# An antibody Fv against a Massilia DUF4019 protein

An aspartate sits in a proline-rich loop of this DUF4019 domain-containing protein from Massilia, beside a surface of helices and a strand. The binder is an antibody Fv. Every structure here is computed, and every verdict on binding is a prediction from the modeled interface, not a measurement.

Target: MTMRFAIAVLAASMLVASPARAERASAIHKSQEAAVAWLDLVDSGQYAESWDHAATSFQYAISKPRWSEKVRALRAPLGPVRARRLKWAKYTETLPDLPSGQYVVLEYETRFDNRVSATEKVTPVQDNNGVWKVSSYAID

Starting Fv: VH: EVQLVQSGAEVKKPGESLRISCKGSGYGFNYLQISWVRQMPGKGLEWMGRIIAYASEINYSPSFQGHVTLSADKSISTAYLQWSSLKASDTAIYYCARFLPFFGKPYDSWGQGTLVTVSS VL: DIQMTQSPSSLSASVGDRVTITCRASQSIENYLNWYQQKPGKAPKLLIYAASKLESGVPSRFSGRLSGTDFTLTISSLQPEDFATYYCQQAYSTTRTFGQGTKVEIK

H: and L: mark heavy- and light-chain residues, numbered sequentially along each chain; unprefixed residues are the target's. The aspartate, D97, starts in a salt bridge with L:R96. CDR-H2 covers P99 and Y60, while CDR-H3 reaches the helices and the strand around Y137. Each design modifies the incumbent, the best design so far.

## The Y60 rim and the flank of CDR-H3

Design 1, H:Y54→D, is flagged as probably far looser than the incumbent. The CDR-H2 tyrosine rests on Y60 and P99, and with aspartate the model finds no reliable placement for the Fv. A short, charged side chain presumably cannot replace a ring against these largely nonpolar surfaces.

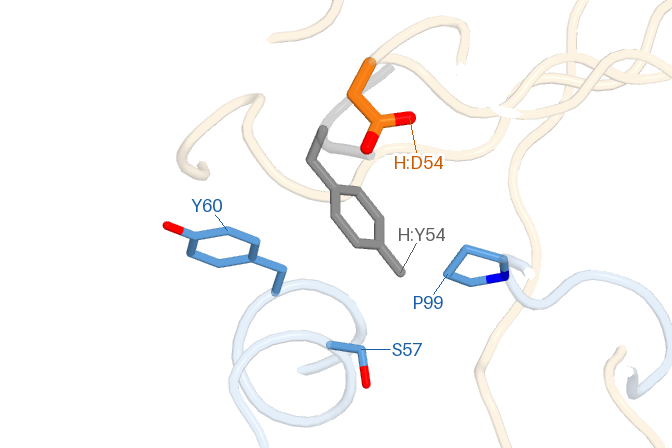
H:Y54→D near S57, Y60 and P99, with the old side chain in gray, the new one in orange and target residues in blue. Each close-up shows one of several predicted models, with close polar atoms joined by dashes; a bond that most other predictions lack is treated as absent in the text.

Relative to the incumbent, H:P106→R makes design 2 a poorer predicted binder. Neither residue holds a steady contact from this CDR-H3 position. Salt bridges appear from H:K105 to D97 and from L:E30 to K121, so the contacts don't explain the loss. Proline may help shape the loop.

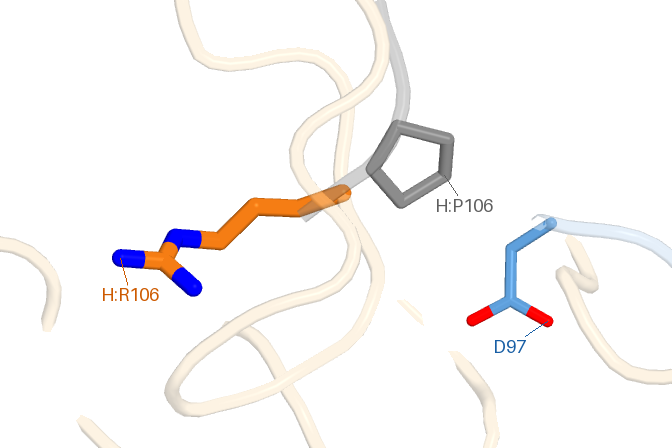
H:P106→R, shown with D97.

After H:Y31→G and H:Y107→E in design 3, predicted binding improves. In CDR-H1, glycine gives up most of the tyrosine's packing on Y60. In CDR-H3, glutamate forms salt bridges with R66 and K70 where tyrosine had no stable partner, and H:L100 now lies against A61. Charge pairing is a plausible cause, though neither substitution is isolated. Both carry forward.

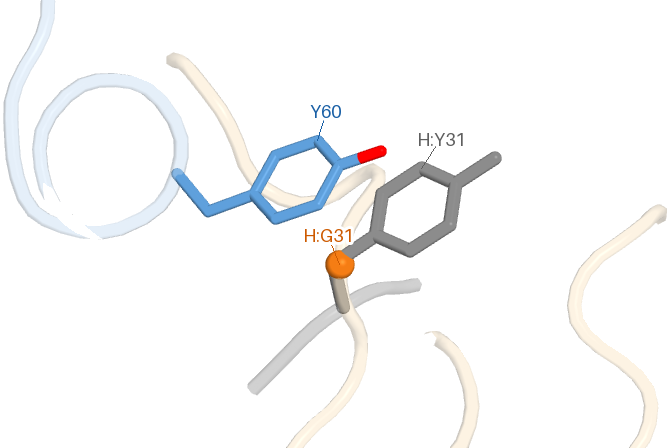
H:Y31→G beside Y60.

## The helices and the Y137 strand

For design 4, H:F102→H, we'd expect binding on par with the incumbent's. The CDR-H3 phenylalanine contacts A61 and I62, whereas the more polar histidine only grazes S136, Y137 and A138. H:F103 moves onto A61, perhaps compensating, and H:E1 loses its salt bridge to R66. The incumbent stays.

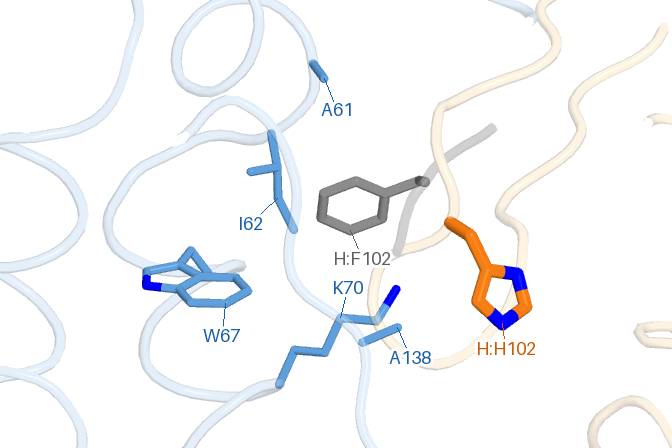
H:F102→H among A61, I62, W67, K70 and A138.

Design 5, H:F103→S, is predicted to be a far worse binder than the incumbent. The ring lies against S136 and Y137, while serine merely brushes A138. A small polar side chain probably leaves this patch unfilled.

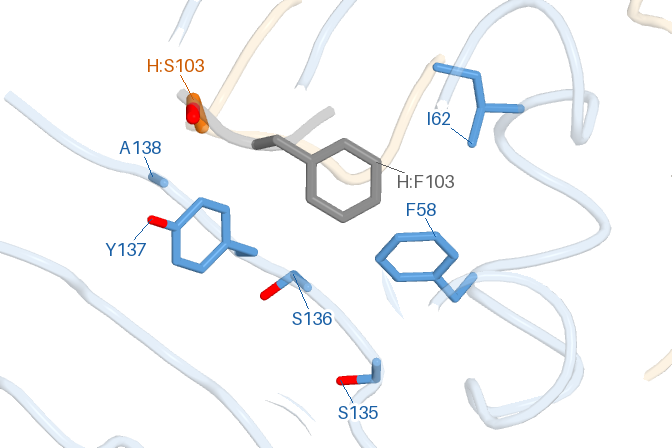
H:F103→S with F58, I62 and the strand from S135 to A138.

H:Y54→F flags design 6 as probably looser than the incumbent. Phenylalanine keeps the packing on S57, Y60 and P99. Elsewhere, hydrogen bonds form from H:R98 to the A61 backbone and between the H:F103 and Y137 backbones, while the H:E1 bridge to R66 goes. The hydroxyl seems to matter, but no contact shows why.

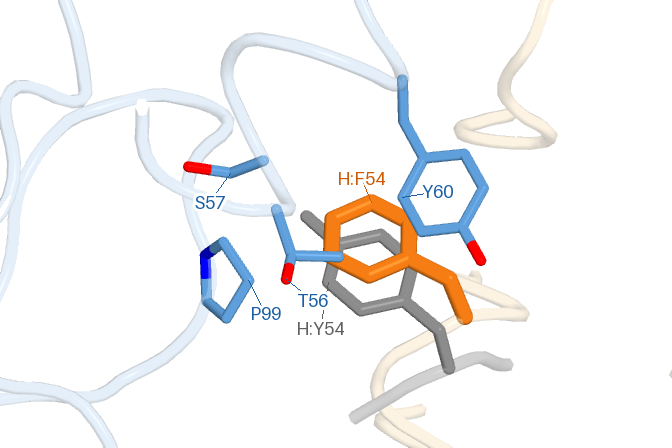
H:Y54→F beside T56, S57, Y60 and P99.

With H:F103→V, design 7 is predicted to be equivalent to the incumbent. Valine trades the packing on S136 and Y137 for W67 and K70, and makes a backbone-to-backbone hydrogen bond with Y137. H:E57 also settles against S100, and L:K53 against D140. Set beside serine, this suggests that nonpolar character matters more than a ring. Valine is not kept.

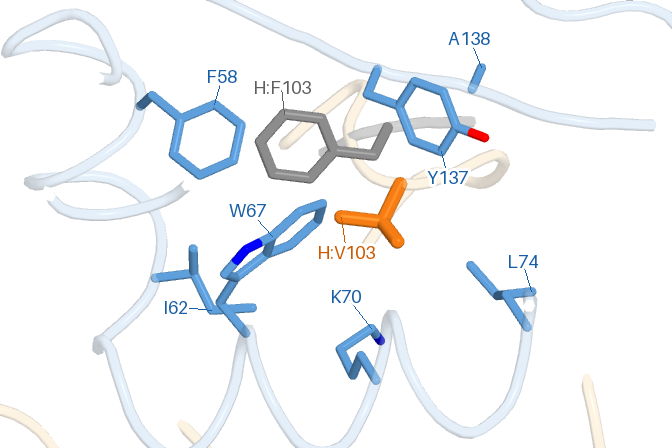
H:F103→V near W67, K70, L74 and Y137.

Design 8 pairs H:G31→Y with H:F103→P, and predicted binding deteriorates sharply. The restored tyrosine covers Y60 again, while proline contacts W67 and leaves S136 and Y137. Proline restricts the backbone and has no amide hydrogen to offer a strand, which may hurt, but the tyrosine could share the blame.

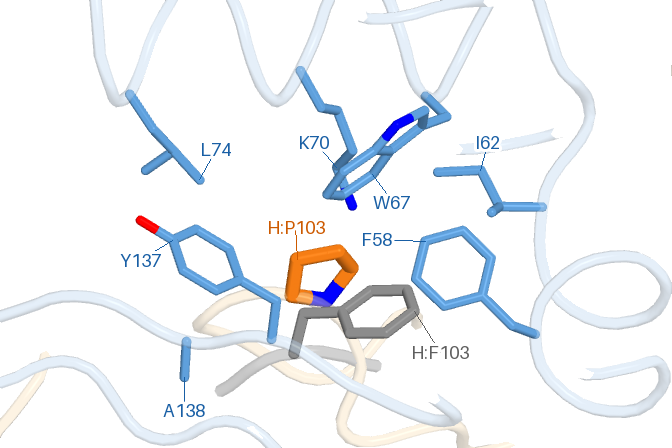
H:F103→P near I62, W67, K70 and Y137.

For design 9, with H:R50→Y, H:P101→Y and H:G104→L, we'd expect binding to match the incumbent's. In CDR-H2, H:Y50 only skims D97 and L98, as arginine does. In CDR-H3, H:Y101 exchanges proline's contact with D97 for L98 and S136, and H:L104 reaches W67 where glycine grazes A138. The H:E1 bridge to R66 is lost. The added bulk brings no net predicted gain and is not kept.

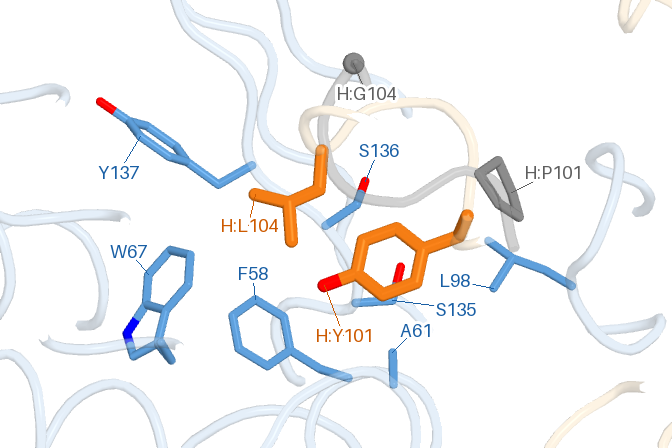
H:P101→Y and H:G104→L near W67, L98 and S136.

Design 10, carrying H:G31→R, H:F102→M and H:E107→R, is a worse predicted binder than the incumbent. H:R31 adds packing and a hydrogen bond to Y60, H:M102 keeps I62 but loses A61, and H:Y54 leaves S57. H:R107 hydrogen-bonds to the A61 backbone, but replaces the salt bridges to R66 and K70 with a positive charge close to R66. Repulsion is a reasonable suspect, though it is not tested alone.

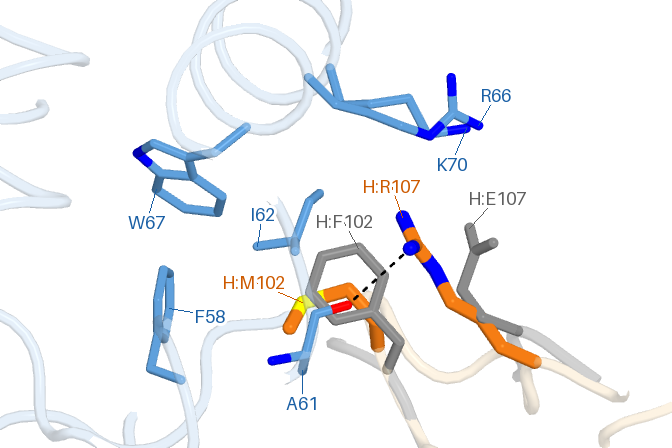
H:F102→M and H:E107→R near A61, I62, R66 and K70.

## The D97 loop

Design 11, L:R96→H, is flagged as probably looser than the incumbent. The salt bridge from CDR-L3 to D97 becomes a hydrogen bond. H:R50 takes over the ion pair and H:F103 gains I62, while H:E1 loses R66. Shorter and mostly neutral, histidine is likely an inferior partner for the carboxylate.

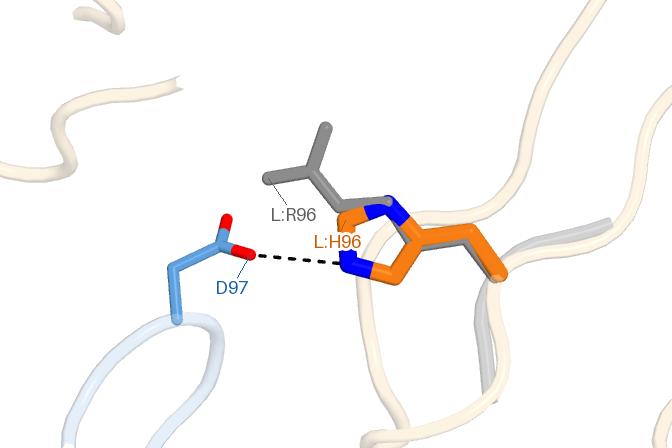
L:R96→H facing D97.

Relative to the incumbent, H:P101→L makes design 12 a better predicted binder. Proline simply rests on D97, whereas leucine hydrogen-bonds to it through its own backbone. H:R50 also gains a hydrogen bond to the L98 backbone. Replacing proline frees an amide hydrogen, which may let the loops fit more closely. This becomes the incumbent.

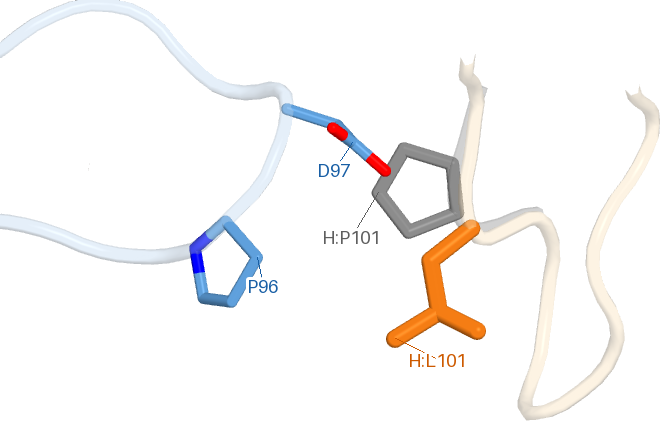
H:P101→L beside P96 and D97.

After H:R50→F in design 13, predicted binding falls steeply. Phenylalanine cannot supply arginine's hydrogen bond to the L98 backbone, and no dependable docking emerges. Tyrosine was tolerated here in design 9, with other substitutions and before that bond formed, so the need for arginine may depend on its surroundings.

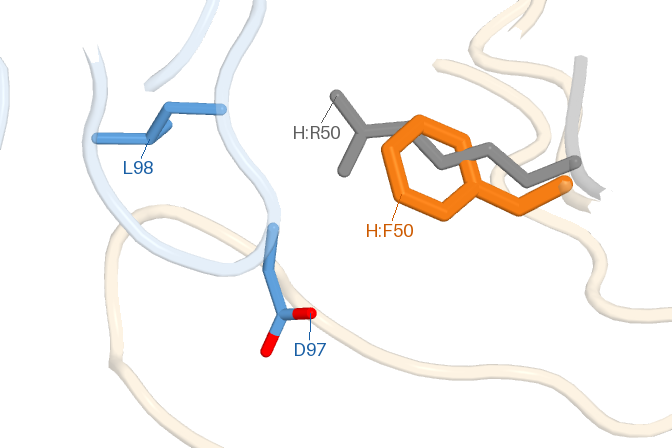
H:R50→F near D97 and L98, with the variant laid onto the earlier design's pose.

## The W67 patch and the surrounding loops

For design 14, with H:G28→S, H:F103→M and L:Y92→E, we'd expect stronger binding than the incumbent's. Methionine keeps the contacts that phenylalanine now makes with W67, K70 and Y137. In CDR-H1, H:S28 brushes Y60 and A61, where glycine brushes Y60. In CDR-L3, L:E92 is as marginal to P96 as tyrosine. A flexible nonpolar chain may suit the W67 patch, but these contacts neither explain the gain nor assign it. All three carry forward.

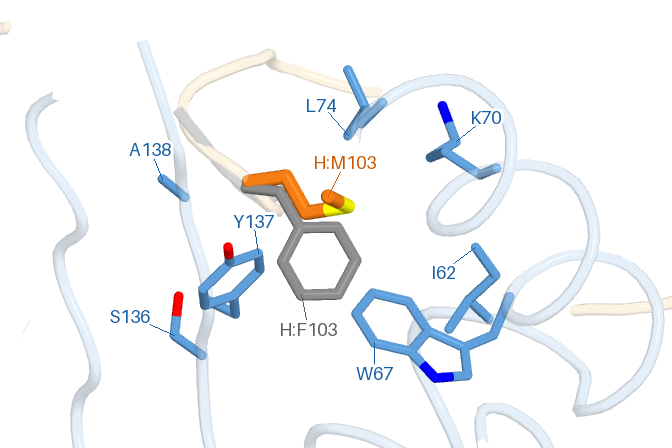
H:F103→M near W67, K70, L74 and Y137.

Design 15, combining H:Q33→D, H:Y54→T and H:E57→N, is predicted to be a far worse binder than the incumbent. The model cannot settle on a bound arrangement. At stake are H:Q33's hydrogen bond to the D97 backbone, H:Y54's packing on S57, Y60 and P99, and H:E57's contact with P99 and hydrogen bonds to S100. All the replacements are shorter, and aspartate puts negative charge near D97; their shares cannot be separated.

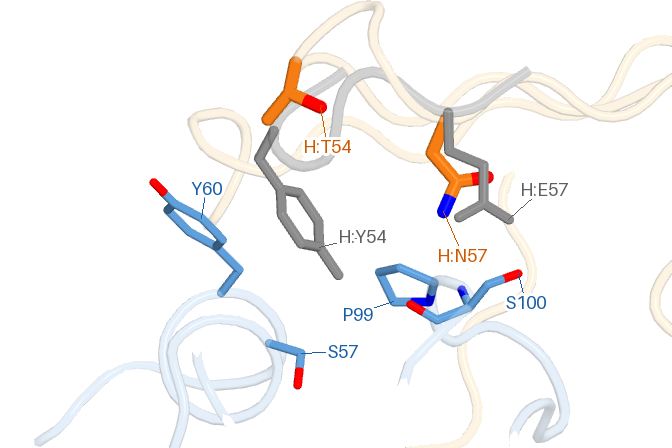
H:Y54→T and H:E57→N near S57, Y60, P99 and S100, with the variant laid onto the earlier design's pose.

H:R98→H flags design 16 as probably tighter than the incumbent. At the base of CDR-H3, arginine only grazes Y60, and histidine has no lasting target contact. Meanwhile H:Y54 extends its packing to T56, and L:E30 forms a salt bridge with K90. The benefit looks indirect, perhaps a reseating of the Fv. Histidine carries forward.

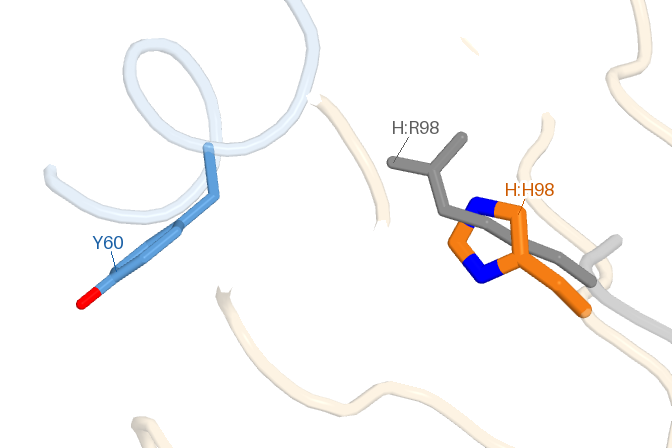
H:R98→H, shown with Y60.

Relative to the incumbent, H:Q33→W, H:M103→L and L:T94→R make design 17 a poorer predicted binder. Tryptophan keeps the hydrogen bond to the D97 backbone and adds packing on D97 and L98. Leucine retains methionine's partners, adding L74 and a backbone hydrogen bond with Y137. L:R94 lies against the target's T94, which threonine hardly reaches.

Elsewhere, H:Y27 gains packing on Q59 and H:S28 bonds to the A61 backbone. However, H:R50 switches its backbone partner from L98 to P96, H:L100 leaves A61, and H:L101 leaves P96. The new bulk may disturb the fit around the D97 loop, though no single substitution can be blamed.

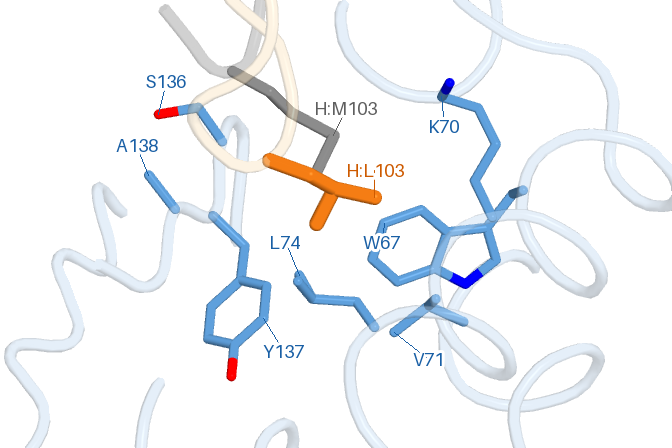
H:M103→L near W67, K70, V71, L74 and Y137.

## The whole interface

Design 16 is the best overall, with a confidently modeled interface and far better predicted binding than the start. It carries H:G28→S, H:Y31→G, H:R98→H, H:P101→L, H:F103→M, H:Y107→E and L:Y92→E.

Final Fv: VH: EVQLVQSGAEVKKPGESLRISCKGSGYSFNGLQISWVRQMPGKGLEWMGRIIAYASEINYSPSFQGHVTLSADKSISTAYLQWSSLKASDTAIYYCAHFLLFMGKPEDSWGQGTLVTVSS VL: DIQMTQSPSSLSASVGDRVTITCRASQSIENYLNWYQQKPGKAPKLLIYAASKLESGVPSRFSGRLSGTDFTLTISSLQPEDFATYYCQQAESTTRTFGQGTKVEIK

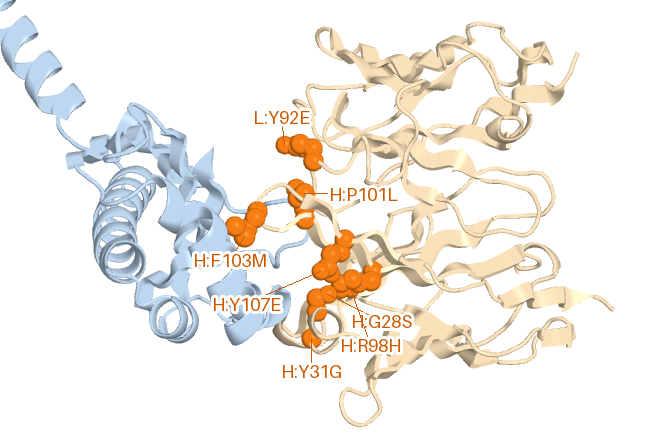
The final complex, with the target in pale blue, the binder in pale orange and side chains that differ from the start as orange spheres.

Around D97, the predictions favor polar partners: arginine at L:96 for the carboxylate, arginine at H:50 for the L98 backbone, and leucine at H:101, which hydrogen-bonds through its backbone and contacts P96. H:Q33 and H:E57 add hydrogen bonds along this loop, though neither is tested alone.

Against Y60 and P99, they favor tyrosine at H:54, even over phenylalanine. The patch formed by W67, K70 and Y137 suits a nonpolar side chain at H:103, with methionine in the best design and phenylalanine and valine comparable earlier. H:F102 covers F58, A61 and I62, although histidine is tolerated there. Near R66 and K70, glutamate at H:107 accompanies a gain and arginine a loss, but the glutamate's salt bridges are not among the final contacts, so this preference is tentative.

The predictions disfavor aspartate at H:54, serine at H:103, phenylalanine at H:50, histidine at L:96 and arginine at H:106, and cast doubt on proline at H:103. Extra bulk and new contacts do not reliably help, so the safer course is to preserve the fit around the D97 loop and the nonpolar packing beside it.